Designing a minibinder against a 2'-5' RNA ligase

The target is a 2'-5' RNA ligase from Eubacteriales: MTYAVNLYFNQEAENYIINIWRQLTALEKGKCLICCNSRPHITLAIYEGIDLEETQKRLKAFARNIHSFHLQFLQIGIFPQPKGAIFLTPNLTDELFKVHRDFHQAFMDYQGQGWDYYKPNAWYPHCTLALETPLEAIPCVLGEILKVFQPMEVCVESIGMASLDPIKYLMELQLKKE

The starting binder has 66 residues: MIKEKYRKQAGIYFFILKISSGKDDYKVLILIRFDPSEIDKVNIDELLETVKEDLKIAEEYYKENN

Computed backbone of the complex, before any changes:
Amino acid sequence: MTYAVNLYFNQEAENYIINIWRQLTALEKGKCLICCNSRPHITLAIYEGIDLEETQKRLKAFARNIHSFHLQFLQIGIFPQPKGAIFLTPNLTDELFKVHRDFHQAFMDYQGQGWDYYKPNAWYPHCTLALETPLEAIPCVLGEILKVFQPMEVCVESIGMASLDPIKYLMELQLKKE
Amino acid sequence: MIKEKYRKQAGIYFFILKISSGKDDYKVLILIRFDPSEIDKVNIDELLETVKEDLKIAEEYYKENN
Repeated sequence: MTYAVNLYFNQEAENYIINIWRQLTALEKGKCLICCNSRPHITLAIYEGIDLEETQKRLKAFARNIHSFHLQFLQIGIFPQPKGAIFLTPNLTDELFKVHRDFHQAFMDYQGQGWDYYKPNAWYPHCTLALETPLEAIPCVLGEILKVFQPMEVCVESIGMASLDPIKYLMELQLKKE
Repeated sequence: MIKEKYRKQAGIYFFILKISSGKDDYKVLILIRFDPSEIDKVNIDELLETVKEDLKIAEEYYKENN
């Protein structure tokens, strides 16, 4: 069983990104994120073969000590190969990387079960806009994004856990306000 | 591990990002950075043409490392 630990945004930001997802679904050029029951998020870690009950307990303890914080989405990133992904990237701030570092420190004994891309020193934080986009469709999909894209500030307000394939939301914990 | 290609329109950067999974598995990252004070000046058609050029380069790189 595969589990993701995710950061989620304020409702206005979540709704804005979901509206982008709806527009892209109408193009039929990639994976339908709405159809998959996805929520806009930034992934901190993905784990396989973990004790779910213990992990949820640890996540609750971790979340009690983390404050909500702001990110700026001023950038669009593209991984064109092997299956195209288009995403928002935040400005890479000390605060964002401290949350990620503190998370992985608290879950250090889980590193053997974690996906490498989300580990310290390998992590490139992102919020997905499009997946499985054929190379030849990337300009069209990006063009649709750019019609509505505005650089924006978002607030990370919660941390949660989901199981994957299919996506099921197992818990969501509100972060403390500053 | 990161190869940068600087462009002046809209702050477009072309990176080669190595993702370590125990193999030499390389991904190209095309990063488009916007200045909020100049978003009105962005020519979308020119930006998309630049991205198309960068996609050709990314495809070449993928073939060489696959």

The site combines a target strand, Gln75 to Phe79, with a largely nonpolar surface running from Leu135 along a helix to Pro151. The binder's third strand lies along the target strand, its Ile30, Ile32 and Phe34 forming backbone hydrogen bonds with target Ile78, Ile76 and Leu74. The binder's helix rests against target Pro139, Leu142 and Leu146.

Every structure and outcome here is computed, and none is confirmed by experiment. Each trial makes two swaps in the template, the best binder so far.

Trial 1. Isoleucine 19 changes to leucine and valine 51 to tyrosine. Ile19, on the second strand, grazes target Tyr117, while Val51, on the helix, sits against target Leu142. The pair reads as a large loss for predicted binding, and the template stays. No reliable placement emerges, so there are no new contacts to inspect. A tyrosine ring may be too large for the space between the helices, though this trial cannot separate the swaps.

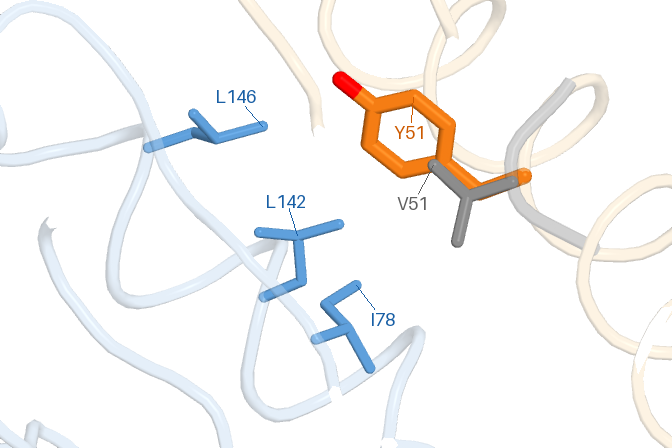
Valine 51 to tyrosine near target Ile78, Leu142 and Leu146, with the old side chain gray, the new one orange and target residues blue. Each close-up shows one of several predicted models, with close polar atoms joined by dashes; the discussion ignores those that don't recur across predictions.

Trial 2. Isoleucine 19 to leucine now accompanies tyrosine 62 to serine. Tyr62, late in the helix, lies against target Gln81 and Pro82. In this binder, the swaps hardly alter predicted binding, and neither is kept. Leu19 reaches target Phe79 and Tyr124, and Ser62 hydrogen-bonds to Gln81. Since leucine is tolerated here, Tyr51 becomes the likelier cause of the loss in trial 1.

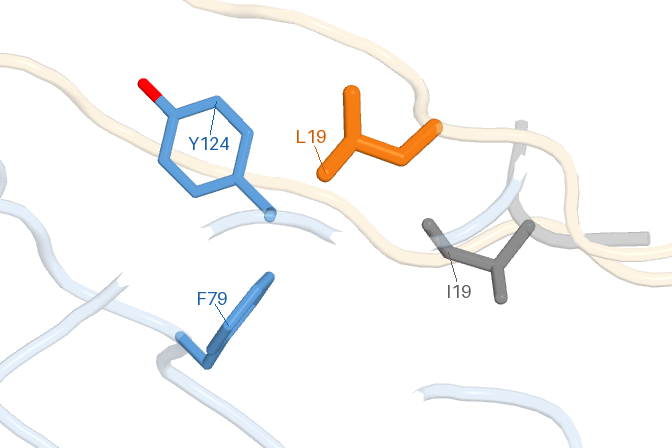
Isoleucine 19 to leucine near target Phe79 and Tyr124, with the old binder laid onto the new pose.

Trial 3. Isoleucine 30 changes to methionine and leucine 48 to phenylalanine. Ile30 meets target Ile78 through both a backbone bond and packing, and helical Leu48 nestles against target Pro139, Leu142 and Gly143. Think of the pair as a severe downgrade to modelled binding; it is discarded. The binder has no dependable position on the target. A rigid ring may not fit where leucine approaches the target helix, or flexible methionine may support the strand less well than isoleucine.

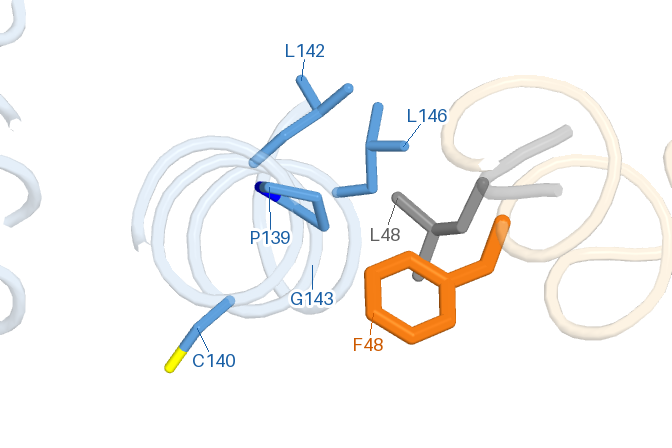
Leucine 48 to phenylalanine near target Pro139, Leu142 and Gly143.

Trial 4. Leucine 17 changes to isoleucine and glutamate 59 to serine. Leu17, on the second strand, has no lasting target contact, and helical Glu59 only brushes target Gln81 and Leu135. If tested, this variant is expected to come out level with the template, which is retained. Ile17 still finds no steady partner, while Ser59 hydrogen-bonds to Gln81. Such a bond at the rim probably earns little because water competes for both groups.

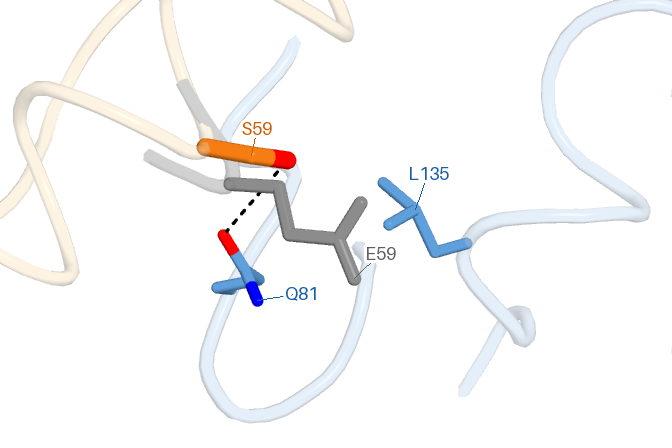
Glutamate 59 to serine near target Gln81 and Leu135.

Trial 5. On the helix, leucine 55 changes to lysine and alanine 58 to tryptophan. Leu55 sits among target Pro80, Leu135, Ile138 and Pro139, while Ala58 just reaches Pro80. With these swaps, the binder is predicted to bind far less readily, and both are dropped. Lys55 touches only target Leu135 and Glu136. Trp58 covers Pro80 and Leu135, and binder Ser21 gains contact with target Tyr117. Putting a charge in a nonpolar cluster plausibly outweighs these additions, although the bulky tryptophan may also contribute.

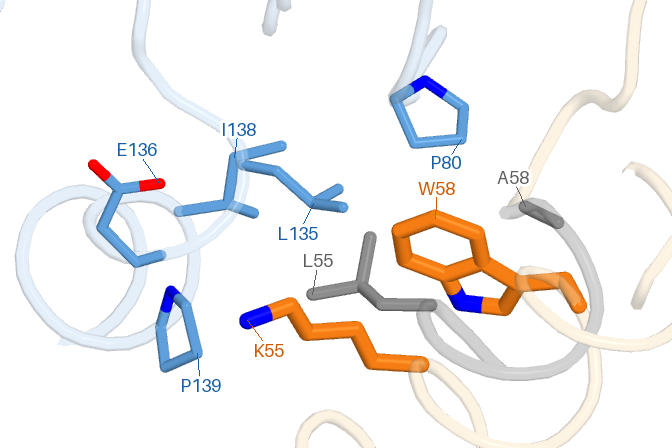
Leucine 55 to lysine and alanine 58 to tryptophan near target Pro80, Leu135, Glu136, Ile138 and Pro139.

Trial 6. Alanine 58 changes to leucine and glutamate 59 to tyrosine. Both old residues make only glancing contact, Ala58 with target Pro80 and Glu59 with target Gln81 and Leu135. The result is a loss for predicted binding, so the template stands. Leu58 now presses on Pro80 and Tyr59 on Leu135, contacts that do not explain the loss. Both enlargements at 58 occur in poorer variants, which may indicate limited room.

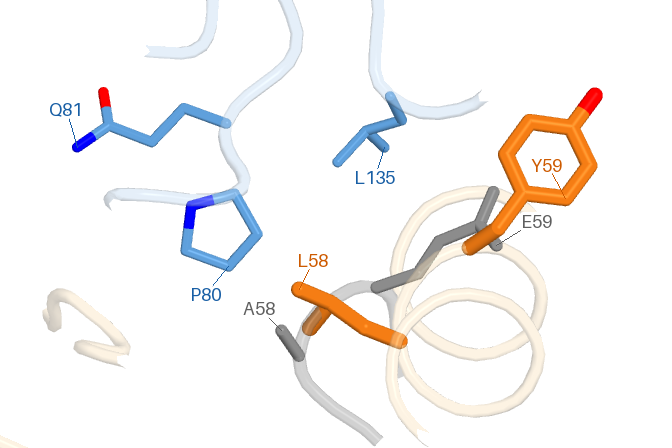
Alanine 58 to leucine and glutamate 59 to tyrosine near target Pro80, Gln81 and Leu135.

Trial 7. Lysine 27 changes to arginine and isoleucine 39 to phenylalanine. Lys27, on the third strand, lies against target Phe79, and Ile39, in the loop before the helix, touches target Pro151. In this binder, the pair boosts predicted binding, and the variant becomes the template. Arg27 keeps the Phe79 contact, while Phe39 spans target Phe149, Gln150 and Pro151. Broader coverage of this loop by an aromatic ring is a plausible reason, but arginine may share the credit.

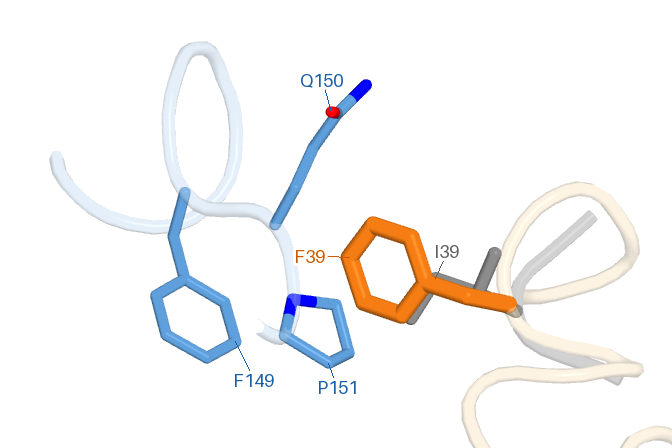
Isoleucine 39 to phenylalanine near target Phe149, Gln150 and Pro151.

Trial 8. Leucine 29 changes to tyrosine and lysine 52 to methionine. From the third strand, Leu29 contacts target Gly77, Ile78, Phe79, Phe87 and Tyr124; helical Lys52 rests on target Pro139. Consider this a downgrade to modelled binding, with neither swap kept. Met52 still meets Pro139, but Tyr29 retains only Gly77 and Phe79, and binder Arg33 loses its hydrogen bond to target Gln75. The aromatic hollow probably accommodates leucine better than a longer ring with a polar tip.

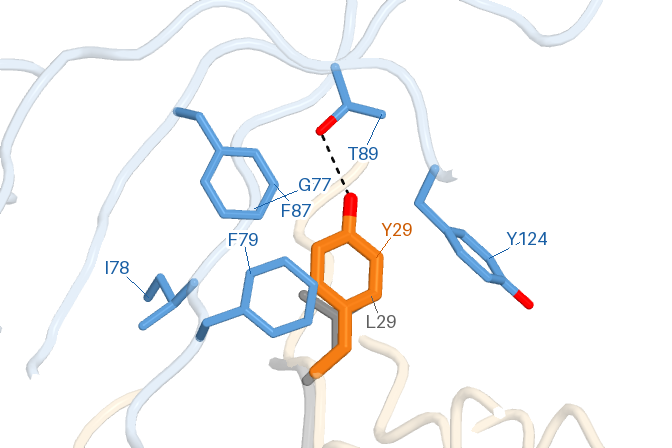
Leucine 29 to tyrosine near target Gly77, Phe79, Phe87 and Tyr124.

Trial 9. Phenylalanine 34 changes to methionine and glutamate 59 to glutamine. Phe34 ends the third strand against target Ile76, Leu146 and Phe149, while Glu59 skims target Gln81 and Leu135. The binder is now predicted to bind less readily, and the template is unchanged. Gln59 settles on Leu135. Met34 keeps the backbone bond to target Leu74 but loses Leu146, and binder Phe39 parts from Phe149. This suggests that the ring at 34 helps organize the surrounding nonpolar cluster.

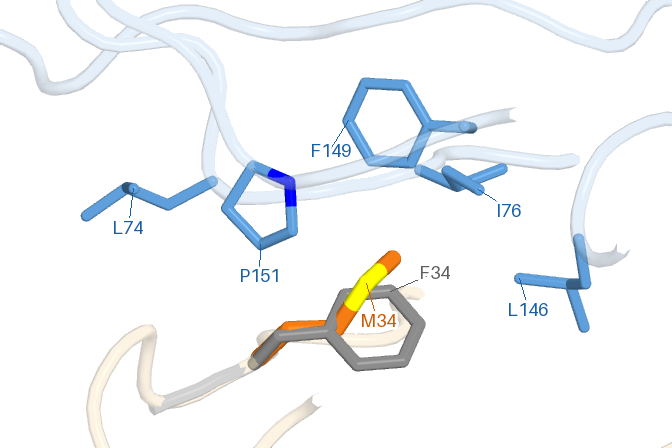
Phenylalanine 34 to methionine near target Leu74, Ile76, Leu146 and Phe149.

Trial 10. Phenylalanine 39 changes to tyrosine and leucine 48 to phenylalanine. Phe39 covers target Phe149 to Pro151, and Leu48 meets target Pro139, Leu142 and Gly143. In a test, this variant is expected to fall far behind the template, so it is set aside. The modelled complex is too uncertain to show contacts. Phe48 is common to this trial and trial 3, making crowding at the target helix the leading suspect, although that swap is never made alone.

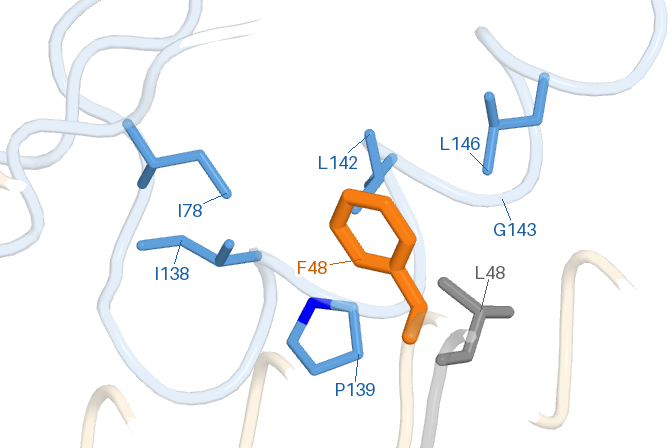
Leucine 48 to phenylalanine near target Pro139, Leu142 and Gly143, with the variant laid onto the earlier design's pose.

Trial 11. Valine 51 changes to serine and glutamate 59 to alanine. Val51 leans on target Leu142, and Glu59 lightly touches target Gln81 and Leu135. The pair amounts to a large loss for computed binding and is rejected. Ala59 contacts Gln81, but Ser51 scarcely reaches Leu142. Binder Leu48 also loses target Pro139, and binder Leu55 loses target Pro80. Together with trial 1, this suggests that seating the helix depends on a compact, nonpolar residue at 51.

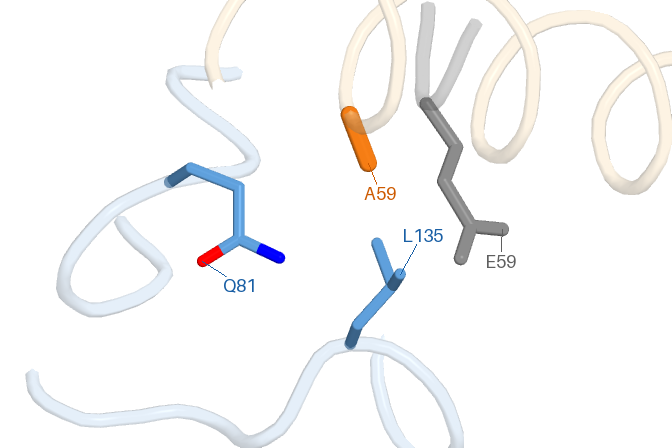
Glutamate 59 to alanine near target Gln81 and Leu135.

Trial 12. Leucine 31 changes to lysine and isoleucine 44 to methionine. Leu31, on the third strand, lies against target Gln75, and helical Ile44 against target Leu146. In this binder, the swaps leave predicted binding about the same and are not carried forward. Both contacts persist, and Lys31 adds a hydrogen bond to Gln75 while binder Arg33 loses its own. One polar partner appears simply to replace another.

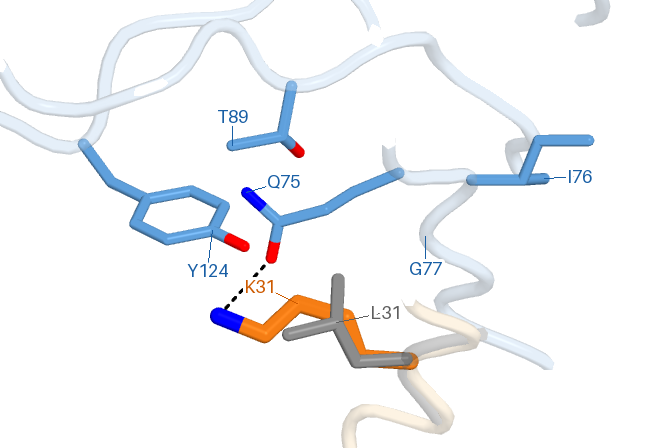
Leucine 31 to lysine near target Gln75, Thr89 and Tyr124.

Trial 13. Serine 21 changes to asparagine and arginine 27 to glutamine. Ser21, in a loop, touches target Tyr117, and Arg27 lies on target Phe79. Think of the pair as neutral for modelled binding; the template stays. Asn21 and Gln27 preserve these contacts, and Gln27 also reaches Tyr117. Positive charge at 27 therefore seems dispensable, perhaps because the side chain's carbon stem does the packing.

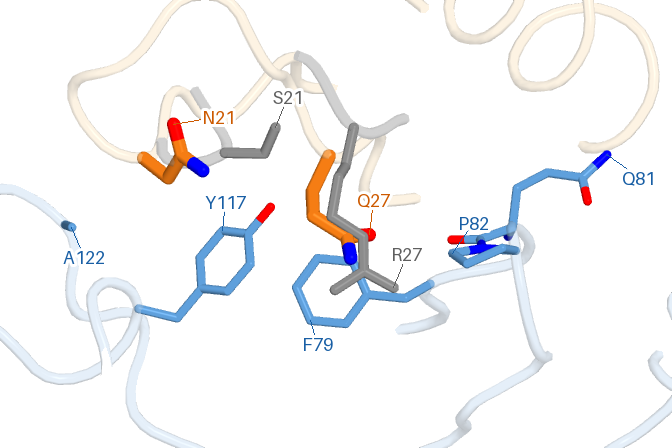
Arginine 27 to glutamine and serine 21 to asparagine near target Phe79 and Tyr117.

Trial 14. Leucine 31 changes to alanine and isoleucine 32 to leucine. Leu31 contacts target Gln75, while Ile32 holds target Ile76 through a backbone hydrogen bond. The binder is now predicted to bind more readily, and this variant becomes the template. Ala31 still touches Gln75, although binder Arg33 no longer packs against it. Leu32 keeps the backbone bond and adds packing with target Ile76 and Leu142. Branching farther from the backbone may let leucine reach between the target's strand and helix, but the effect of Ala31 is not separated.

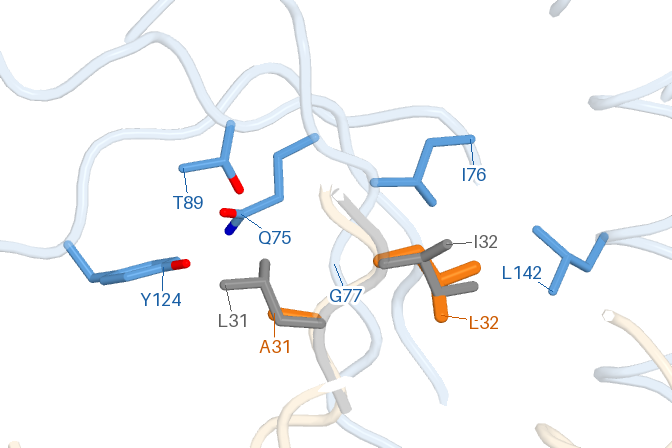
Isoleucine 32 to leucine and leucine 31 to alanine near target Gln75, Ile76 and Leu142.

Trial 15. Valine 28 changes to proline and phenylalanine 39 back to isoleucine. Val28, on the third strand, grazes target Ile78, Phe79 and Pro80, while Phe39 spans target Phe149 to Pro151. If tested, the variant is expected to come out behind the template, and it is dropped. Pro28 makes only faint contacts, and Ile39 loses target Gln150. Elsewhere, binder Ile19 shifts from target Tyr124 to Tyr117, binder Ser21 leaves Tyr117, and binder Lys23 loses its salt bridge with target Asp116. Binder Leu17 and Arg27 gain target Phe79 and Pro82, respectively. Proline, which lacks a backbone amide hydrogen, may distort the sheet, and the smaller residue at 39 may add to the cost.

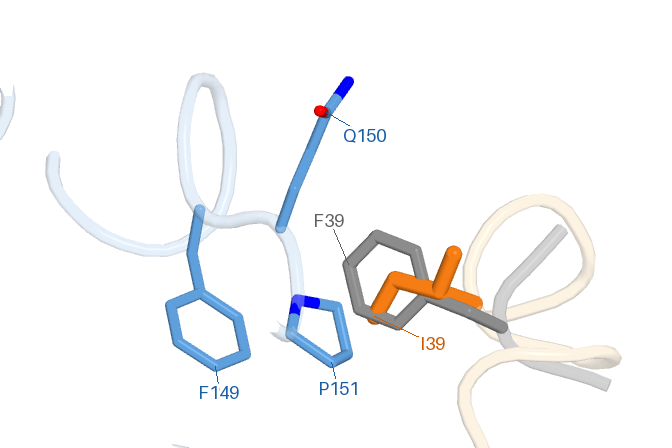
Phenylalanine 39 to isoleucine near target Phe149, Gln150 and Pro151.

The best design overall comes from trial 14: MIKEKYRKQAGIYFFILKISSGKDDYRVLIALRFDPSEFDKVNIDELLETVKEDLKIAEEYYKENN

It carries lysine 27 to arginine, leucine 31 to alanine, isoleucine 32 to leucine and isoleucine 39 to phenylalanine. Its predicted binding is far better than that of the starting binder, and its interface is modelled with confidence.

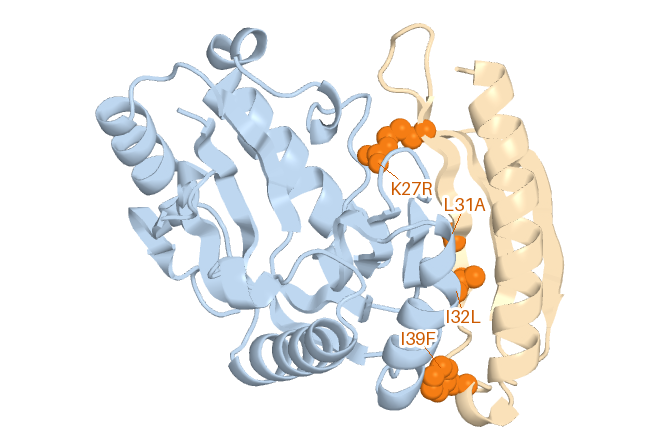
The final complex, with the target pale blue, the binder pale orange and the side chains that differ from the start as orange spheres.

For this target, the predictions favor a binder strand that pairs through the backbones of positions 30, 32 and 34 and carries closely fitted nonpolar side chains. Leucine at 29 suits the hollow formed by target Phe79, Phe87 and Tyr124. Leucine at 32, alongside alanine at 31, reaches target Ile76 and Leu142, and phenylalanines at 34 and 39 cover the surface around target Phe149. On the binder helix, the favored set is Leu48, Val51 and Leu55, facing the patch around target Pro139 and Leu142.

Binder positions 19, 21, 27, 44, 59 and 62 appear more forgiving, and new hydrogen bonds to target Gln75 or Gln81 bring no evident gain. Because the swaps come in pairs, individual blame remains an inference, but the predictions argue against aromatic rings at binder positions 29, 48 and 51, polar or charged residues at 51 and 55, bulk at 58, methionine at 34 and proline at 28.